A two-helix minibinder against a bacterial ArsR-type protein

The starting design was a 67-residue minibinder that laid two helices across a mostly helical surface of its target, a bacterial HTH arsR-type domain-containing protein. All structures and binding outcomes here were predicted, and none was measured.

Target sequence: MTVDSAQLAALGDTTRRRIFELIAERPRSVAEITRQVAVSQSAVSQHLKVLKSSRLVRAEPKGASNVYHIDPHGLGQMRAWLDRFWSKTLAAYKQAVETPPEERP

Starting binder sequence: NRIKRFIKAFEDNFETGSKIAEKIGLRLIDQKKKGEITKEEREKTLEDLKKWLKKETNKIFDKFESQ

This is the structural model for those sequences.
């Protein structure tokens, strides 16, 4: 896949995708996530930083820890990226239809 | 795997949508060259394709978000 949305890039790692899936099922703390994956809590926290920076998840402070939720802004950005890609693609074909043939090989 | 299916659907939309847009776009170029289609018909076809692509995009995200 040559699609370069920040969200797709963030989901390129298998463990990070699994972490995102766990949060998508229901909000979870770092400890809850760590019990479900084969990596350290430190590694989980690093994966969560990447997911957070791409706005796929958000942190909610709950006492001494954070509970992570799906952030609909990241999904909205993926939707907007795809809509823009299609708009650009169709605009290119519309322009090509209106362009004289000798300008197109 | 809900996330794997979502990513697959996103990738399939990109690949399938690109193939369909190319096929229709090249057909419109050819039909215009041959005088076989009006400007109104070309614009209608592209607008219908735009609506279809938007609908397909919404299906992917609405399905994932409805979990």
């Amino acid at each position: 896949m040559t699609v370069d949305s920040a969200q797709l890039a963030a989901l390129g790692d298998t463990t990070r995708r699994r972490i995102f899936e766990l949060i998508a099922e229901r909000p979870r703390s770092v400890a809850e996530i760590t019990r479900q994956v084969a990596v350290s809590q430190s590694a989980v926290s690093q994966h969560l930083k990447v997911l957070k920076s791409s706005r796929l998840v958000r942190a909610e402070p709950k006492g001494a820890s954070n509970v992570y939720h799906i952030d609909p802004h990241g999904l909205g950005q993926m939707r907007a990226w795809l809509d823009r890609f299609w708009s650009k693609t169709l605009a290119a074909y519309k322009q090509a239809v209106e362009t004289p043939p000798e300008e197109r090989p | 795997n809900r996330i794997k299916r979502f990513i697959k659907a996103f990738e399939d939309n990109f690949e399938t949508g690109s193939k369909i847009a190319e096929k229709i776009g090249l057909r419109l170029i050819d039909q215009k060259k041959k005088g076989e289609i009006t400007k109104e018909e070309r614009e209608k076809t592209l607008e219908d394709l735009k609506k279809w692509l938007k609908k397909e995009t919404n299906k992917i995200f609405d399905k994932f978000e409805s979990q």

The binder's first helix ran from the target's R17, F20 and E21, past a hydrophobic patch around M78, W81 and L82, to A96 and V97. Its second helix came back along the target's L90 and W86 and finished beside L75 and R79. Each candidate was made from the best design up to that point, the working design, and compared with it.

1. With I to D at position 7, the binder seemed in the prediction to hold the target less strongly than the working design did. I7, in the first helix, had rested against the target's L11 and R17. The aspartate made a salt bridge to R17, but gave up L11 and sat near the like charge of target E21, while binder I3 slipped off F20 and E21. The new ion pair probably could not pay for the repulsion and lost packing.

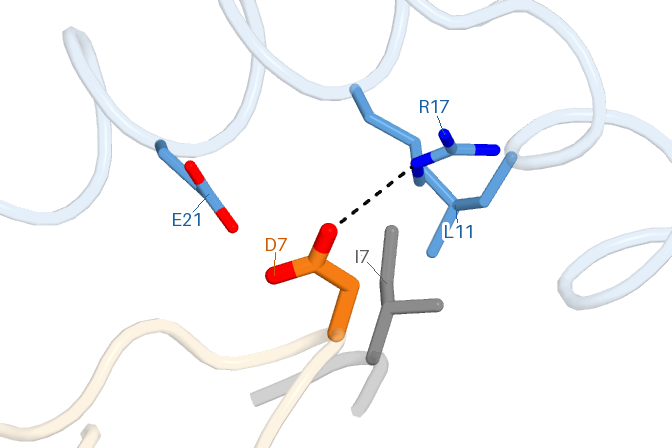
I to D at position 7, with the old side chain in gray, the new one in orange and target L11, R17 and E21 in blue. Only one of the repeated predictions is pictured each time, with dashes for its possible hydrogen bonds; the description keeps to bonds found in a majority of the models.

2. According to the prediction, T to S at position 57 left binding about where it was. This second-helix residue stayed against target L82 without its methyl group, and the serine made a hydrogen bond to target W86. That brought no clear advantage, so the working design kept threonine.

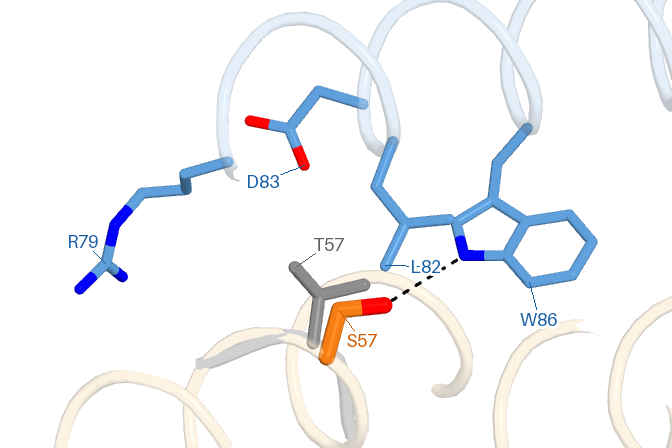
T to S at position 57, with target R79, L82, D83 and W86.

3. Put simply, N to D at position 1 with F to V at position 64 loosened the predicted grip. N1, at the binder's tip, had only grazed target E21, and aspartate found no lasting partner. Near the other terminus, F64 had covered target L75, which the shorter valine scarcely reached. I suspect the lost hydrophobic cover, although the two substitutions were not separated.

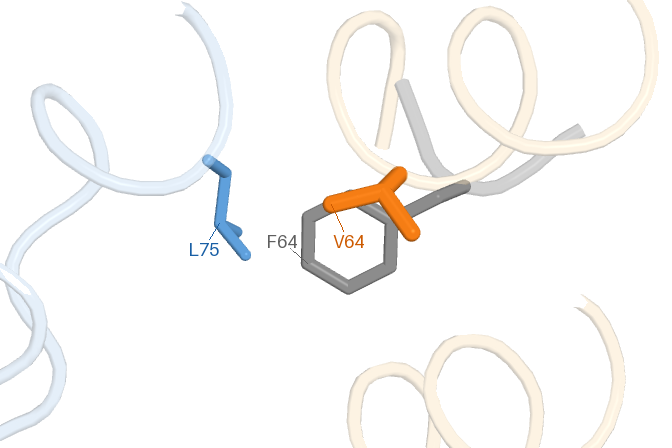
F to V at position 64 beside target L75, with the old binder laid onto the new pose.

4. The computed outcome for F to E at position 6 with E to F at position 11 was a large loss against the working design. In the first helix, F6 had packed against target L75 and M78, and E11 against target M1. The candidate could not be placed reliably, so there were no new contacts to read. A carboxylate on that greasy patch is a plausible cause, but either substitution could have contributed.

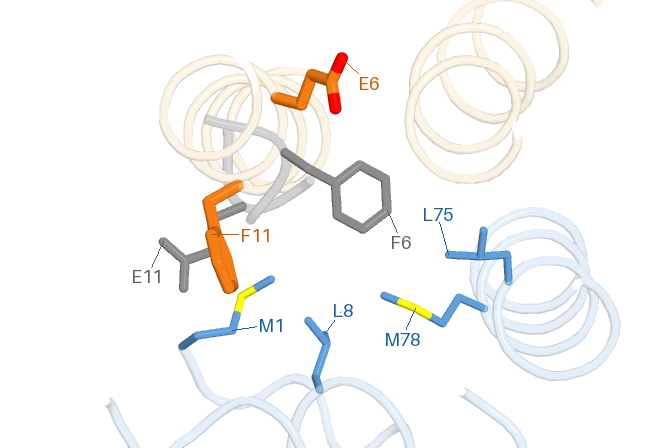
F to E at position 6 and E to F at position 11, laid onto the earlier pose, with target M1, L8, L75 and M78.

5. As I read the prediction, L to A at position 28 with N to E at position 58 was a loss for binding. The alanine actually settled against target V97, which leucine had only brushed. In the second helix, however, E58 lost the hydrogen bond N58 had made to target R79, and salt bridges from binder D62 to R79 and binder K54 to target D83 disappeared. Another acid near an arginine sounds attractive, but it may have upset an established polar network.

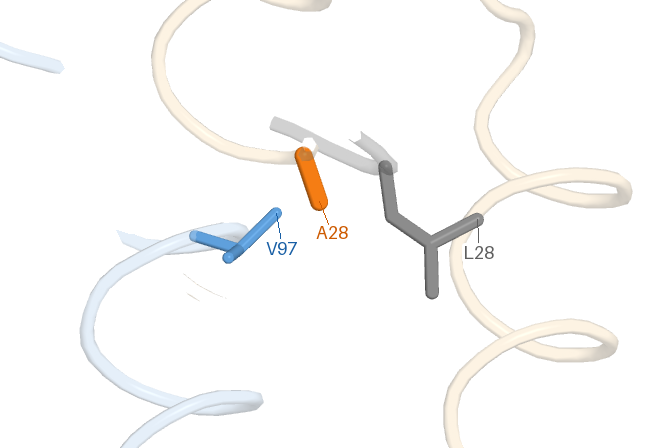
L to A at position 28, with target V97.

6. Changing L to F at position 46 seemed to do nothing for predicted binding. From the second helix, the ring reached target Y93 and V97 as well as the leucine's partner, K94. Meanwhile binder R42 and K54 lost packing against target V97 and D83, respectively, so gains and losses may have cancelled. Leucine stayed.

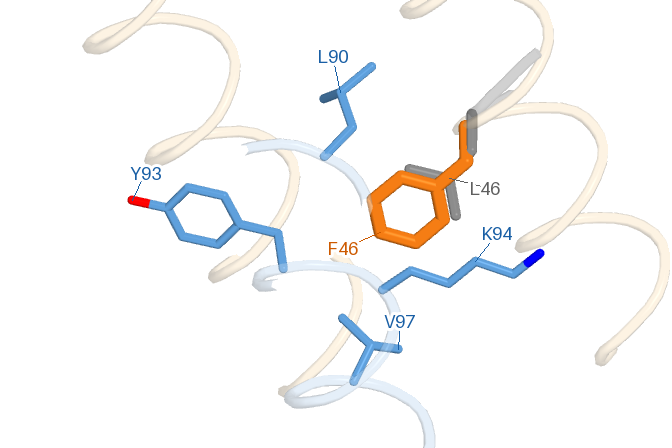
L to F at position 46, with target L90, Y93, K94 and V97.

7. The candidate with K to I at position 32 appeared, in the model, to bind far less strongly than the working design. K32, late in the first helix, had lain against target V97 and hydrogen-bonded to its backbone. With isoleucine, no dependable binding arrangement emerged. A short, branched hydrocarbon has neither lysine's reach nor its donor group, which suggests that this contact at the end of the target helix was an important anchor.

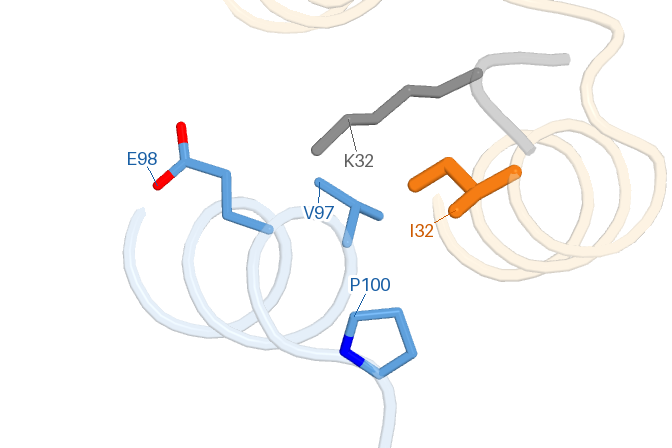
K to I at position 32, with target V97, E98 and P100.

8. By the prediction, the candidate combining I to L at position 29 and L to Y at position 49 bound much like the working design. L29 kept target V97 but let go of A96, and Y49 sat on target L90 as leucine had. Elsewhere, packing was both gained and lost. Both sites seemed to tolerate another sizeable side chain, and neither substitution was kept.

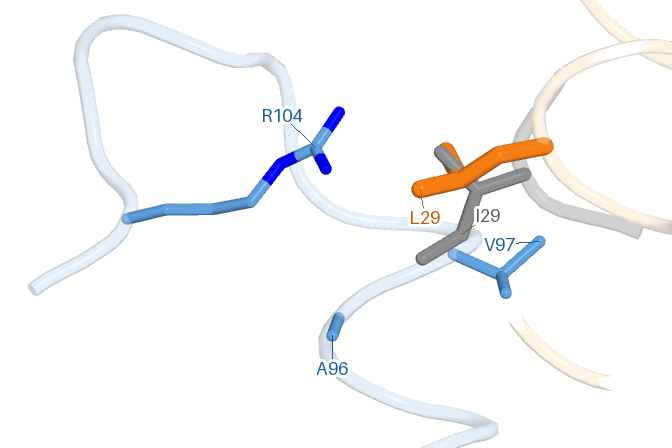
I to L at position 29, with target A96, V97 and R104.

9. In plain terms, I to D at position 3 with E to V at position 22 made the modelled binder stick far less tightly. I3 had nestled against target R17, F20 and E21, whereas E22 had only skimmed target Y93. The new complex was too uncertain to interpret. An acid facing F20 and E21 looks the likelier culprit, though this pair could not establish that.

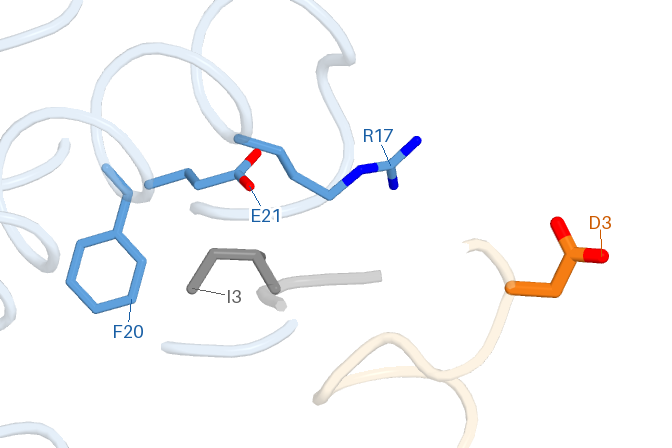
I to D at position 3, laid onto the earlier pose, with target R17, F20 and E21.

10. For G to M at position 17 with S to M at position 18, the predicted outcome relative to the working design was a loss. Midway along the first helix, S18 had touched target W86 and G17 had hardly reached it. Both methionines packed against that tryptophan, and M18 added target F85. Farther away, binder R42 lost its salt bridge to target E98. The extra bulk may have shifted the fit, but the local contacts did not explain the result.

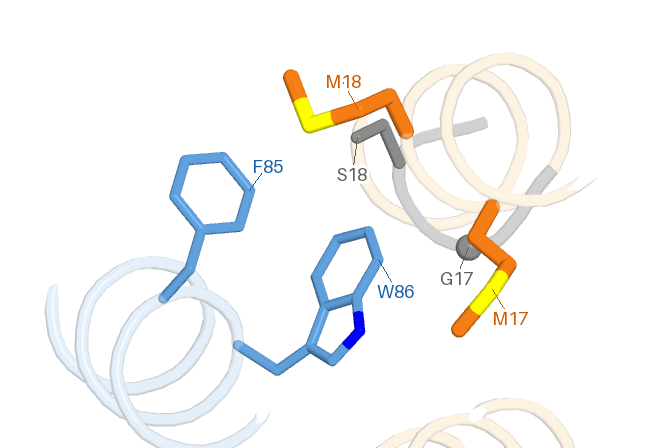
G to M at position 17 and S to M at position 18, with target F85 and W86.

11. The way I see it, K to R at position 54 was a non-event for predicted binding. The second-helix lysine had formed a salt bridge with target D83, while arginine made only glancing contact. That bridge was apparently dispensable, at least with a positive charge still nearby. Lysine remained.

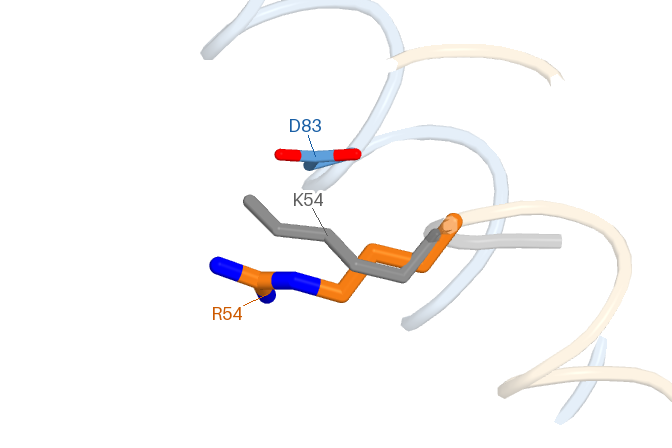
K to R at position 54, with target D83.

12. The substitution of I to W at position 29 seemed to make no difference to computed binding. The indole held on to target V97 and exchanged A96 for R104. There appeared to be room for a large ring at this end of the interface, but no reward for it, and it was not adopted.

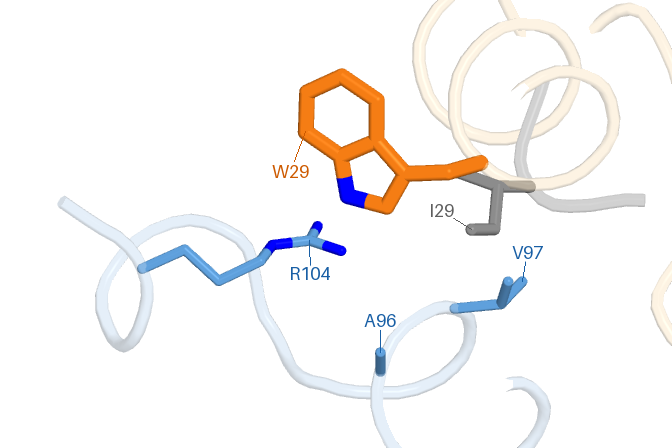
I to W at position 29, with target A96, V97 and R104.

13. With F to I at position 14, the binder seemed in the prediction to hold the target more strongly than the working design did. This first-helix residue kept target W81 and F85 and traded the terminal M1 for L82, while binder A21 gained contact with target Y93. The smaller, branched side chain may have let the helices seat more snugly. This candidate became the working design.

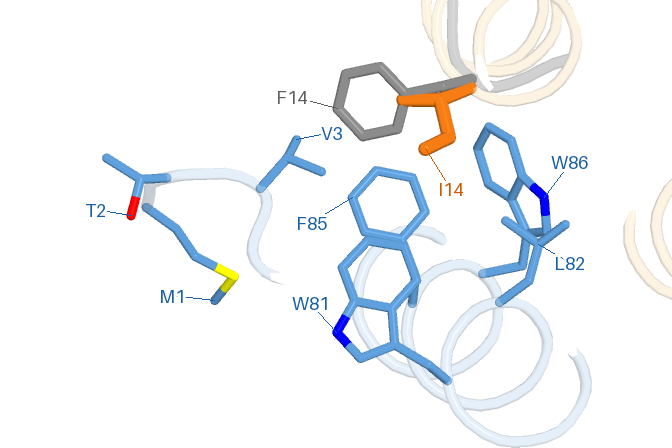
F to I at position 14, with target residues including M1, W81, L82 and F85.

14. According to the model, F to L at position 10 with L to P at position 28 gave far worse binding than the working design. F10 had sat among target L8, M78, W81 and L82, and L28 by now leaned on target V97. No trustworthy pose was obtained. Leucine could have underfilled the hydrophobic pocket, and proline, lacking a backbone NH, could have disrupted the first helix. Their shares of the damage remained unknown.

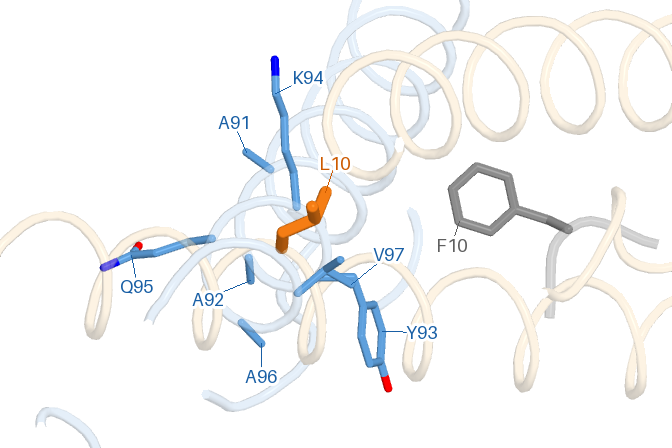
F to L at position 10, with the candidate laid onto the earlier pose and target A91 through V97 drawn.

15. Put simply, N to S at position 1 with I to V at position 3 tightened the predicted grip. Serine preserved the hydrogen bond that N1 made to target E21 in the working design. Valine kept the isoleucine's packing against target F20 and E21 but dropped A24. These contacts offered no clear reason for the gain, nor a way to assign it. Both substitutions were carried forward.

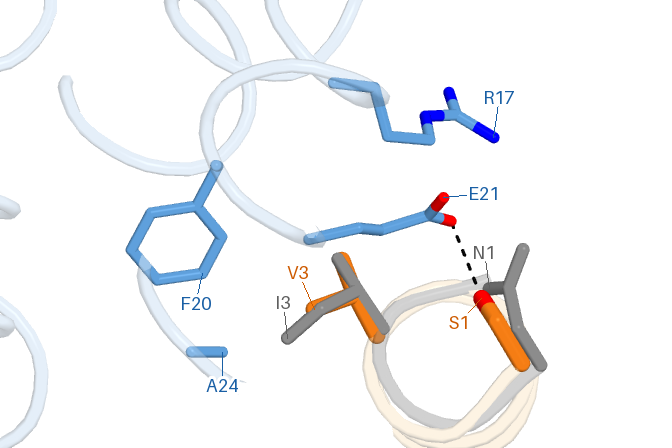
N to S at position 1 and I to V at position 3, with target R17, F20, E21 and A24.

16. Set against the working design, G to Q at position 25 with F to D at position 64 came out as a predicted loss. Glutamine reached from the first helix to target Y93, which glycine had hardly touched, while binder I29 lost target A96. Aspartate abandoned the phenylalanine's contact with target L75. As in candidate 3, uncovering L75 may have been costly, but again a second substitution clouded the comparison.

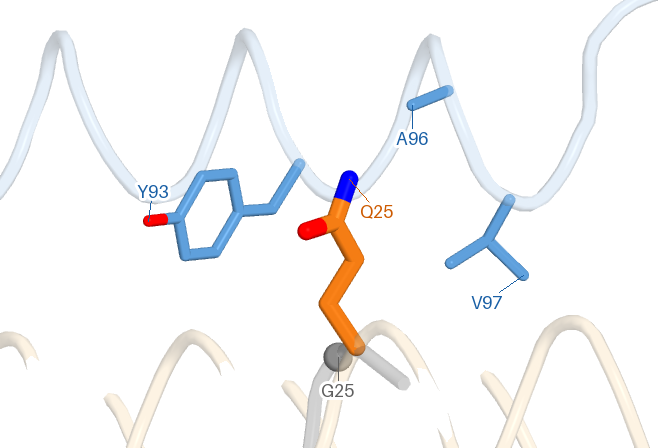
G to Q at position 25, with target Y93, A96 and V97.

17. To my eye, K to D at position 4 was a gain for predicted binding. The lysine, early in the first helix, had made only marginal contact with target E21. Aspartate instead formed a salt bridge with target R17. Replacing a positive charge near that arginine with a complementary one probably explains the benefit, even though binder A21 lost target Y93. D4 joined the working design.

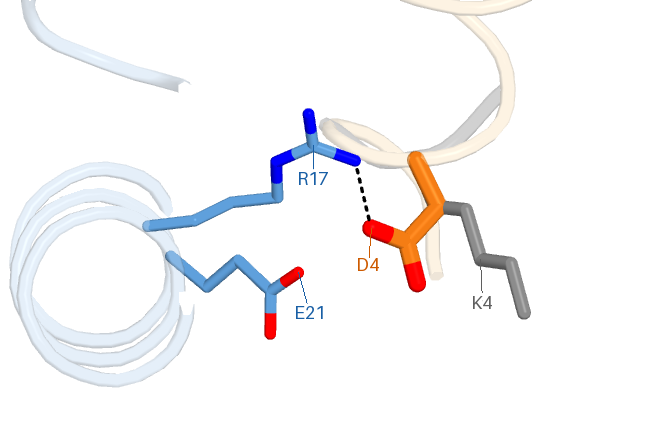
K to D at position 4, with target R17 and E21.

18. Changing G to W at position 25 seemed neither to help nor to hurt computed binding. Where glycine had offered almost nothing, tryptophan spread over target Y93, A96 and V97, although binder I29 lost A96. As at position 46, more contact with this stretch of the target did not translate into an advantage. Glycine stayed.

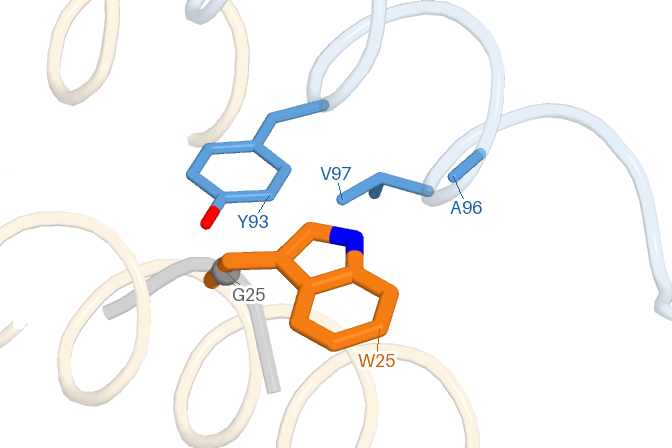
G to W at position 25, with target Y93, A96 and V97.

19. The candidate with I to V at position 14 appeared, as modelled, to bind about as strongly as the working design. Valine retained the target's V3 and F85, lost W81 and L82, and picked up M1. Binder E65 also lost its salt bridge to target R79. Taken with candidate 13, this suggested that a compact, branched hydrophobe mattered more than its exact partners. Isoleucine was retained.

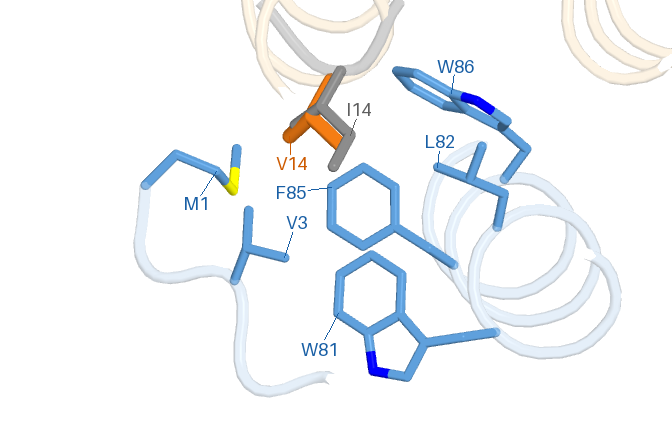
I to V at position 14, with target M1, V3, W81, L82, F85 and W86.

The best design overall was candidate 17, which was predicted to bind far better than the start and had a confidently modelled interface. It carried N to S at position 1, I to V at position 3, K to D at position 4 and F to I at position 14.

Final binder sequence: SRVDRFIKAFEDNIETGSKIAEKIGLRLIDQKKKGEITKEEREKTLEDLKKWLKKETNKIFDKFESQ

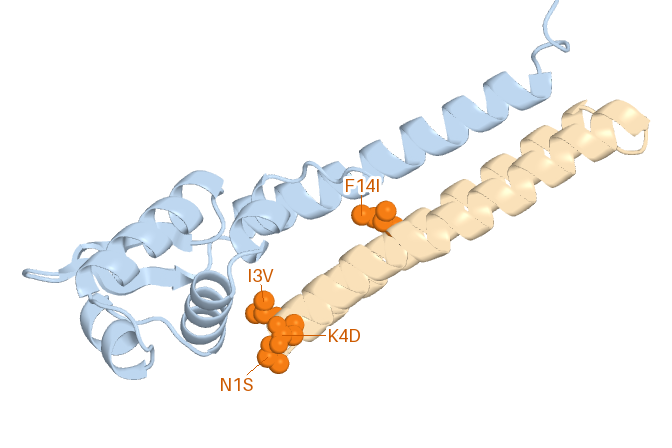
The whole final complex, with the target in pale blue, the binder in pale orange and the side chains that differ from the start as orange spheres.

For this target, the predictions favored a hydrophobic face on the binder's first helix, with F6, I7 and F10 covering target L8, L11, L75, M78, W81 and L82. Beside them, position 14 did best with isoleucine or valine. At the binder's tip, they favored serine at 1 together with valine at 3, and an acid at 4 facing target R17. At the far end of that helix, they favored lysine at 32, able to reach the backbone of target V97. The second helix of the best design supplied leucines at 49 and 53 against target L90, F64 against L75, and a polar group of N58, D62 and E65 around R79, though these were not tested individually.

The predictions argued against acids on the hydrophobic face, directly at position 7 and, through paired substitutions only, at 3, 6 and 64. Aspartate reached target R17 from either 4 or 7, but helped only where it replaced no packing side chain. Other paired results cautioned against shrinking F10 or F64, proline at 28, glutamate at 58 and bulk at 17 and 18. Large aromatics at 25, 29 and 46 brought no predicted benefit, so well-fitted side chains and well-placed charges appeared to count for more than added surface.